The target was an archaeal lipoate–protein ligase.

Target sequence: MEQKNGILSAEYKVKGGKLLRCTLRLDNDVISSIKITGDFFMYPEEKIESLEKILTDVEMSEEKVRRKINDFFNSNVQVVGAGSEDFVKLIMSVSSD

Starting minibinder sequence: NPAERFYMTEEERRGAESTLEEYLAFMRKRRGLEGEDERETRIRILRELLARAPRKRPSSREPRVVARELLERLERQ

The two are predicted to dock like this:
């Protein structure tokens, strides 16, 4: 299977009309940068930067992405508006073309 | 395009407003403000939210628009 490179974006609708978005860069199937936005809040607010950081340098596979996101949600953070599976589905949707 | 950034479908607006209401309730509880005047505490929380500069990596874009609209309405009362 050919490795993916480039900048990819996705939108994912959470129930109730809430919207999540991401833009990420892949270098040989590895996330080299990622920005996540949407209808959610994090407390403390700066935790979104932590989420983006832990996803950096991670291979773009559902197992590895889910593990990182689950680790994040098990840390000292409150996320309002979206749950861990919503972020997994958002990120993996960029690879659906 | 600034015009596209301000446009929200009715569904998108509802989602952003719902998330904002959840956030306000969460913050009122977290700060122990549930016994205080609801309007005053919502204004306080909204002002704090909006006083934070939009960063390169903002966590919530659409709720800031509806948050500003709500704050303006509350302040006019």
């Amino acid at each position: 299977m050919e490795q993916k490179n480039g900048i990819l974006s996705a939108e994912y609708k959470v129930k109730g009309g809430k919207l999540l978005r991401c833009t990420l860069r892949l270098d040989n199937d590895v996330i080299s940068s990622i920005k996540i936005t949407g209808d959610f809040f994090m407390y403390p607010e700066e935790k979104i930067e932590s989420l983006e950081k832990i996803l950096t340098d991670v291979e773009m596979s559902e197992e590895k992405v889910r593990r990182k996101i689950n680790d994040f949600f098990n840390s000292n953070v409150q996320v309002v508006g979206a749950g861990s599976e919503d972020f997994v589905k958002l990120i993996m949707s960029v690879s659906s073309d | 395009n600034p015009a596209e950034r301000f446009y929200m479908t009715e569904e998108e607006r509802r989602g952003a407003e719902s998330t904002l209401e959840e956030y306000l309730a969460f913050m009122r509880k977290r700060r122990g403000l549930e016994g205080e005047d609801e309007r005053e505490t919502r204004i306080r929380i909204l002002r704090e939210l909006l006083a934070r500069a939009p960063r390169k990596r903002p966590s919530s874009r659409e709720p800031r628009v509806v948050a500003r609209e709500l704050l303006e309405r509350l302040e006019r009362q």

All structures and effects on binding described here were computed rather than measured.

The first step combined Thr19 to Gln with Lys56 to Gln. Thr19, in the binder's first helix, hydrogen-bonded to the backbone of target Asp39 and lay against Asp39, Phe40 and Phe41, while loop residue Lys56 had no lasting contact. In this model, the pair appeared to leave the binder far worse at binding. The variant could not be placed reliably on the target and was dropped. Glutamine may have been too long for the threonine's site, although neither substitution was tested alone.

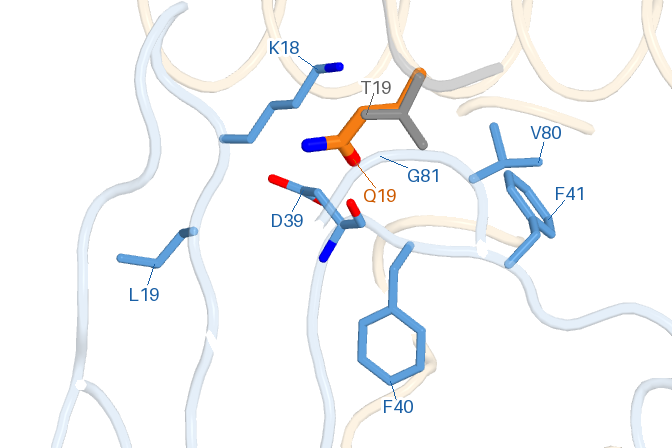
Thr19 to Gln is overlaid on the parent pose, with the old side chain gray, the new one orange and target residues, including Asp39, Phe40 and Phe41, blue. Dashes in these pictures mark polar contacts in a single prediction; a bond that most other predictions lack is treated as absent in the text.

Phe26 to Ile replaced a first-helix ring that rested on target Tyr43, Gln78 and Val80. Predicted binding suffered, and the parent sequence was retained. Isoleucine reached only Val80, suggesting that a short, branched side chain could not span this patch.

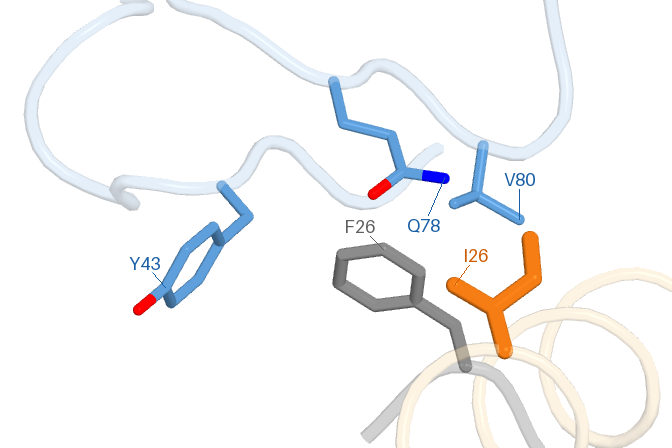
Phe26 to Ile is shown with target Tyr43, Gln78 and Val80.

Glu62 to Trp, in the third helix, removed a carboxylate that paired with target Arg21 but also lay near the like-charged Asp39. The prediction was that binding went down. Tryptophan only grazed Asp39, so the salt bridge was probably worth more than any relief from repulsion.

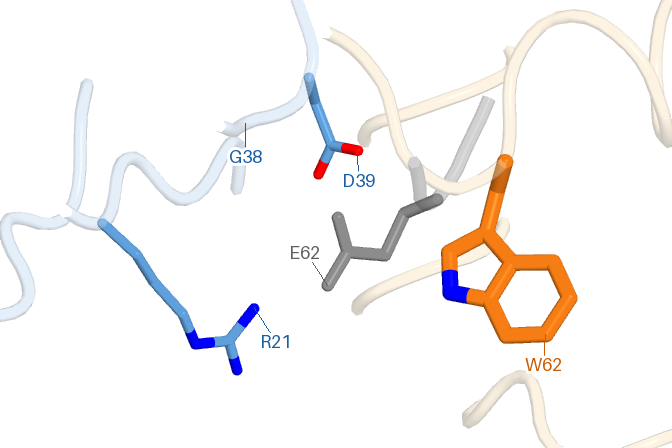
Glu62 to Trp is shown with target Arg21, Gly38 and Asp39.

The next step paired Gly15 to Lys with Ser60 to Val. Gly15, in the first helix, brushed target Gly16, Gly17, Lys18 and Asp39, and loop residue Ser60 brushed target Gly38 and Phe40. What followed was a severe impairment of computed binding. No dependable pose emerged. Either site may have lacked room for a larger side chain.

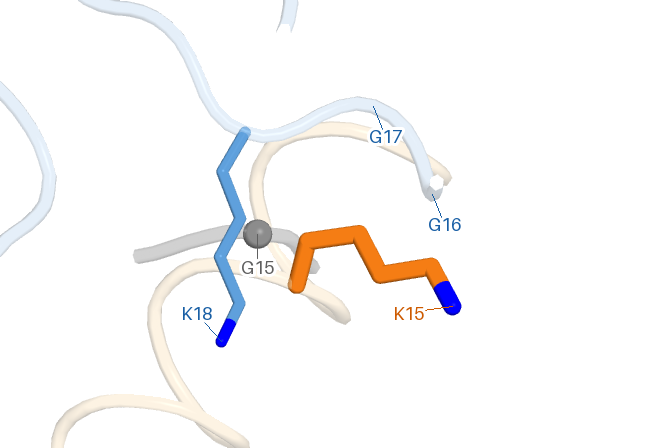
Gly15 to Lys is shown with target Gly16, Gly17 and Lys18.

Arg55 to Lys altered a loop residue that formed a salt bridge with target Glu49. The variant was predicted to bind far more strongly than the parent sequence, and replaced it. Lys55 made no persistent contact, while binder Arg64 gained a salt bridge with target Glu45. The loop may have settled differently, but the contacts did not readily explain so large a gain.

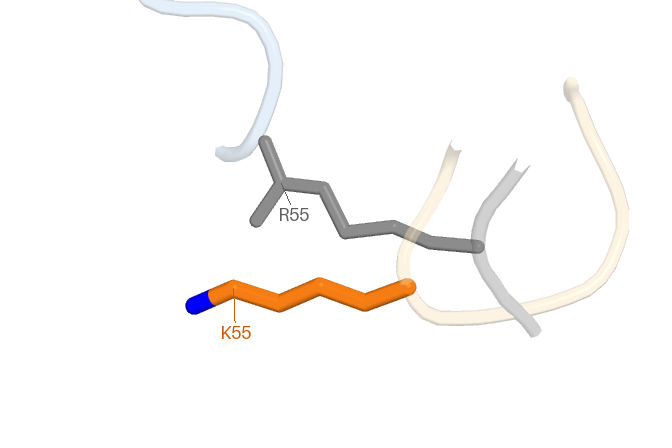
Arg55 to Lys is shown with the earlier binder overlaid on the new pose and no target residue near enough to draw.

Lys56 to Arg came with Pro63 to Val. Lys56 now skimmed target Glu49, and Pro63, in the third helix, sat against target Asp39 and Phe41. Together they strengthened modelled binding and were carried forward. Val63 kept the proline's partners. Arg56 lay along target Lys35, Ile48 and Glu49, hydrogen-bonded to the Ile36 backbone and formed a salt bridge with Glu52. A guanidinium group can serve several acceptors at once, which may have helped, though valine's share could not be separated.

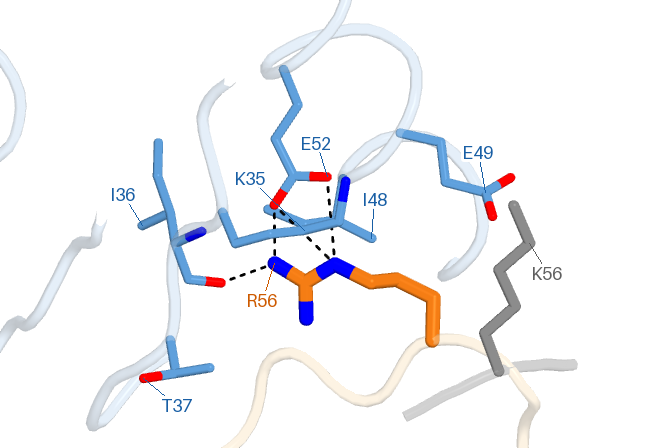
Lys56 to Arg is shown with target Lys35, Ile36, Ile48, Glu49 and Glu52.

Phe26 to Val and Arg56 to Tyr changed both the ring on target Tyr43, Gln78 and Val80 and the arginine paired with target Glu52. In the model, the binder emerged much worse at binding. Val26 had no stable partner, and Tyr56 lay against target Glu46 instead. As with isoleucine, position 26 probably lacked reach, though either substitution could have contributed.

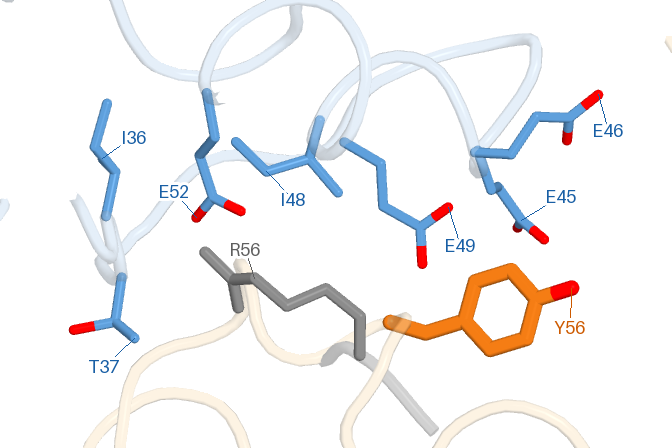
Arg56 to Tyr is shown with target Ile36, Glu46, Glu49 and Glu52.

Glu22 to Lys reversed a first-helix charge that formed a salt bridge with target Lys18 and a hydrogen bond with the Gly81 backbone. Computed binding suffered badly. Both interactions vanished, and neighbouring binder Thr19 lost its hydrogen bonds to target Lys18 and Asp39. Repulsion between the two lysines probably added to the loss.

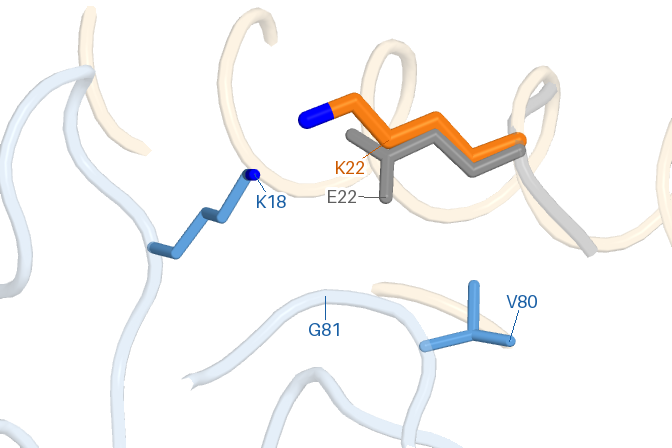
Glu22 to Lys is shown with target Lys18, Val80 and Gly81.

Phe26 to Trp and Arg56 to Trp returned to the residues facing target Tyr43 and Glu52, respectively. Binding was predicted to fall. Trp26 kept the phenylalanine's partners and added a hydrogen bond to target Gln78, whereas Trp56 exchanged the arginine's network for contact with target Glu45 and Glu46. A large neutral ring may have suited that acidic surface poorly, but the two effects were not separated.

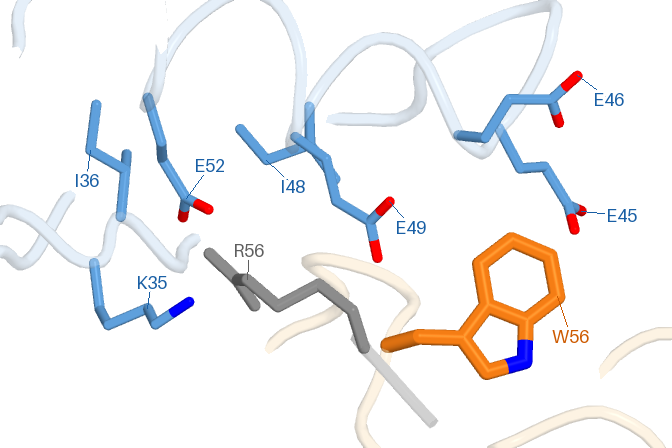
Arg56 to Trp is shown with target Glu45, Glu46, Glu49 and Glu52.

Tyr23 to Phe removed the hydroxyl from a first-helix ring that leaned on target Phe41. The modelled result was impaired binding. The ring still met Phe41, although binder Thr19 lost touch with target Gly81, and binder Arg56 with target Lys35. The contacts at position 23 itself offered no explanation.

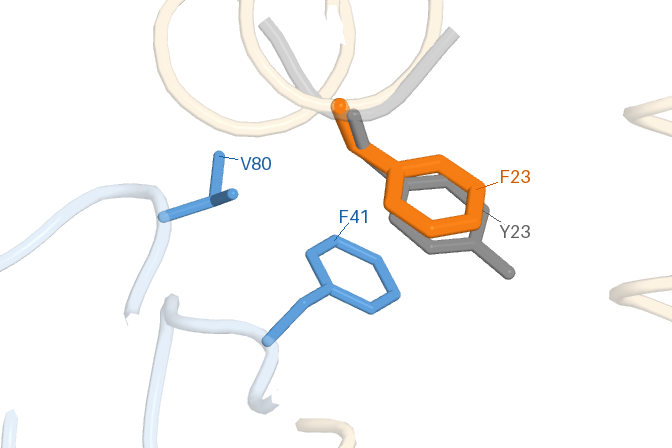
Tyr23 to Phe is shown with target Phe41 and Val80.

Ala16 to Phe enlarged a first-helix residue that only just reached target Asp39. This variant was expected to bind far less strongly than the parent sequence. Phe16 pressed against Asp39 and formed a backbone hydrogen bond with it, but binder Thr19 traded its bond to that aspartate's backbone for one to the side chain. The added bulk probably disturbed the seating of the helix.

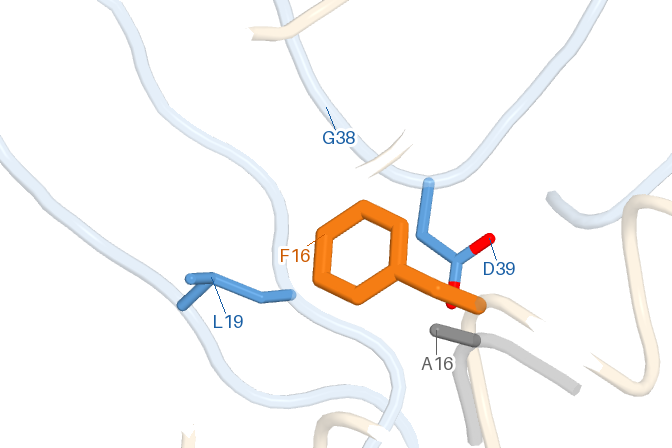
Ala16 to Phe is shown with target Leu19, Gly38 and Asp39.

Ser18 to Gly accompanied Glu62 to Ala. Ser18 lightly touched target Lys18, while Glu62 lay on target Leu19 and paired with Arg21. The substitutions greatly weakened predicted binding. Gly18 kept its faint contact, and Ala62 merely grazed target Asp39. Loss of the salt bridge was again a plausible cause, and glycine may also have loosened the first helix.

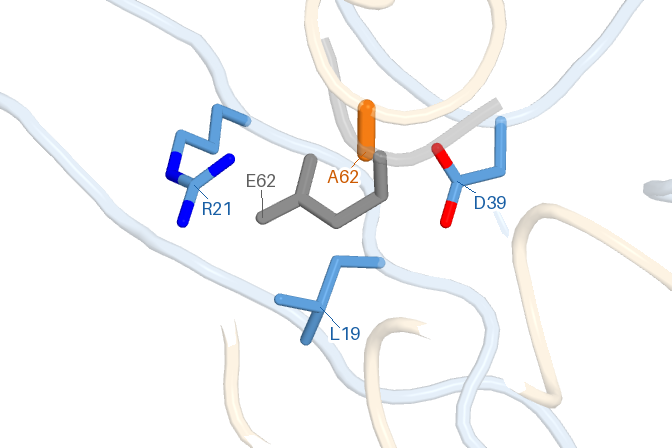
Glu62 to Ala is shown with target Leu19, Arg21 and Asp39.

Glu22 to Val put a nonpolar group in place of the partner of target Lys18 and Gly81. In this model, it left the binder far poorer at binding. Valine settled against target Val80, but both polar links disappeared. Since a neutral residue was costly as well as a positive one, the carboxylate itself seemed to matter.

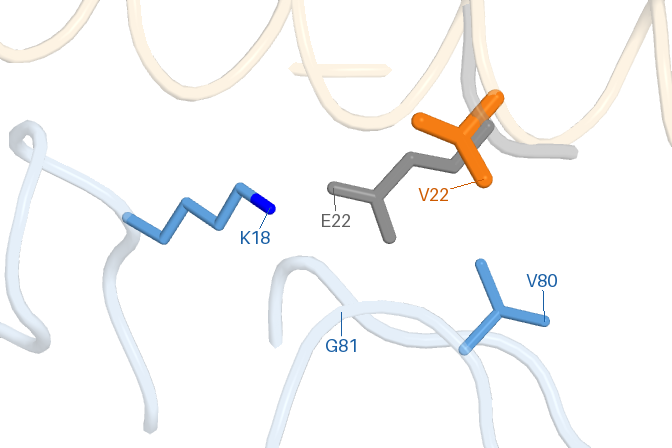
Glu22 to Val is shown with target Lys18, Val80 and Gly81.

Arg56 to Val and Ser59 to Thr both fell in the loop, where the arginine bonded to target Ile36 and Glu52 and the serine rested on target Phe41. Predicted binding was essentially flat, and the parent sequence stayed. Val56 only skimmed target Glu45, while Thr59 remained on Phe41. Either the arginine's network mattered less than it appeared to, or threonine's extra methyl group compensated for its loss.

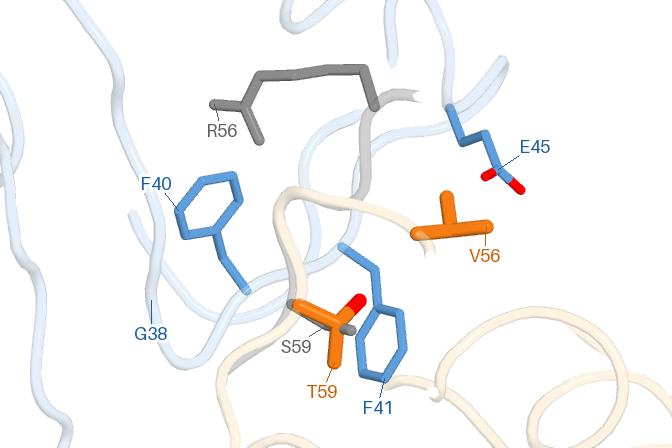
Arg56 to Val and Ser59 to Thr are shown with target Gly38, Phe40, Phe41 and Glu45, the earlier binder overlaid on the new pose.

Arg57 to Glu was combined with Ser59 to Val, changing loop residues that brushed target Thr37 and lay on target Phe41, respectively. What followed was enhanced binding in the model, and both entered the parent sequence. Each kept the same partner. Valine may have offered the aromatic ring a better nonpolar surface, though the charge reversal could also have contributed.

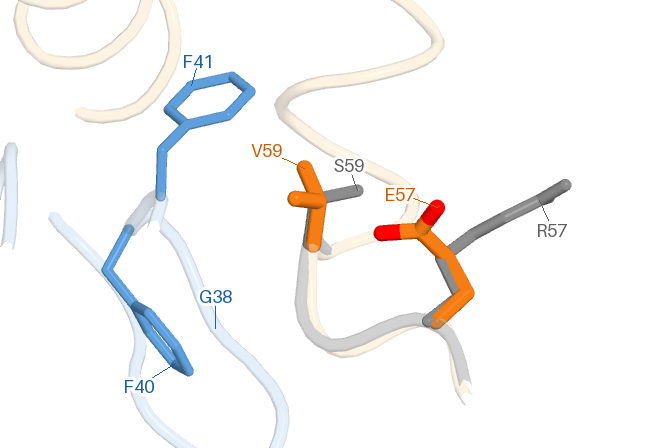
Ser59 to Val and Arg57 to Glu are shown with target Gly38, Phe40 and Phe41.

Ser18 to Arg and Leu49 to Trp enlarged a residue at the edge of target Lys18 and a second-helix residue on target Phe41. The variant was computed to bind about as strongly as the parent sequence and was not kept. Arg18 lay along Lys18 and hydrogen-bonded to the target Gly16 backbone, and Trp49 stayed on Phe41. Binder Gly15 and Thr19 lost hydrogen bonds to the target backbone, perhaps cancelling any benefit.

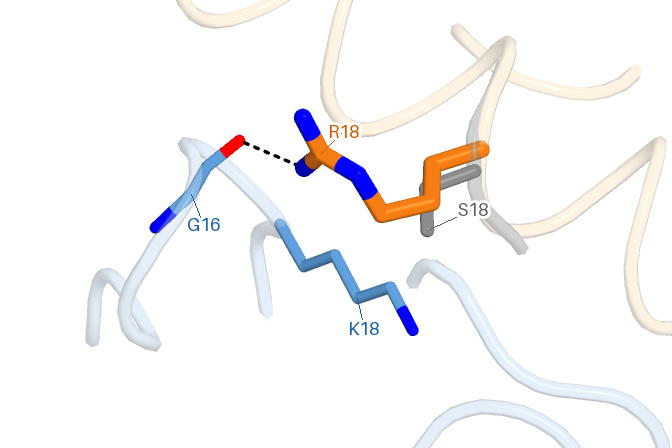
Ser18 to Arg is shown with target Gly16 and Lys18.

Tyr23 to Phe was tried again in the updated parent sequence, where the tyrosine still rested on target Phe41. It left predicted binding about as it was and was not adopted. Phenylalanine preserved the contact, so any value in the hydroxyl apparently depended on the rest of the binder.

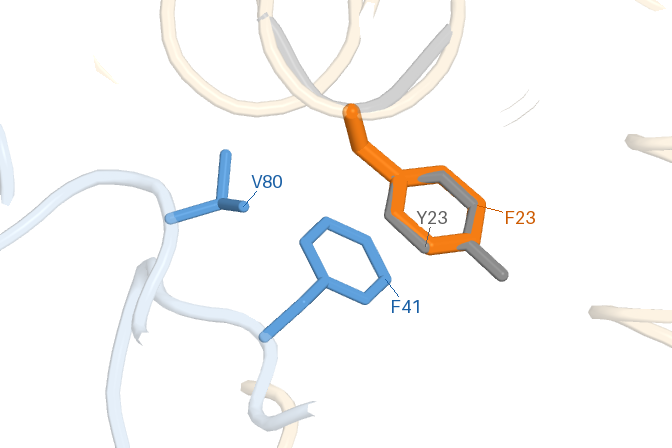
Tyr23 to Phe is shown beside target Phe41 and Val80.

The best design carried Arg55 to Lys, Lys56 to Arg, Arg57 to Glu, Ser59 to Val and Pro63 to Val. Its interface was modelled with confidence, and its predicted binding was far better than at the start.

Final sequence: NPAERFYMTEEERRGAESTLEEYLAFMRKRRGLEGEDERETRIRILRELLARAPKREPVSREVRVVARELLERLERQ

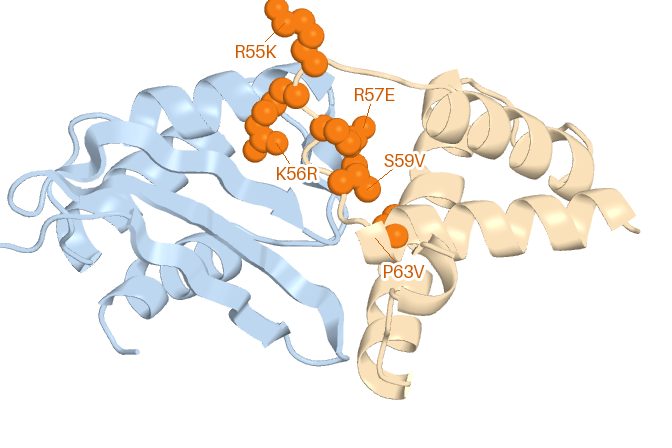
The whole final complex is shown with the target pale blue, the binder pale orange and side chains that differ from the start as orange spheres.

The predictions favored a binder that surrounded target Phe41 with largely nonpolar surface, supplied by Thr19, Tyr23, Leu49, Val59 and Val63, and laid an aromatic ring at position 26 across target Tyr43, Gln78 and Val80. They favored carboxylates at binder positions 22 and 62, facing target Lys18 and Arg21, and a threonine at 19 able to bond to the target Asp39 backbone. The gains all arose in or beside the loop before the third helix, with lysine at 55 the only one isolated. Arginine at 56 complemented the target's acidic helix, although valine was tolerated there alongside Thr59.

The predictions disfavored removing either carboxylate, shortening residue 26 and adding bulk at 16, where the first helix ran close to the target. On the weaker evidence of paired substitutions, they also argued against larger residues at binder positions 15, 19 and 60, and against aromatic rings at 56.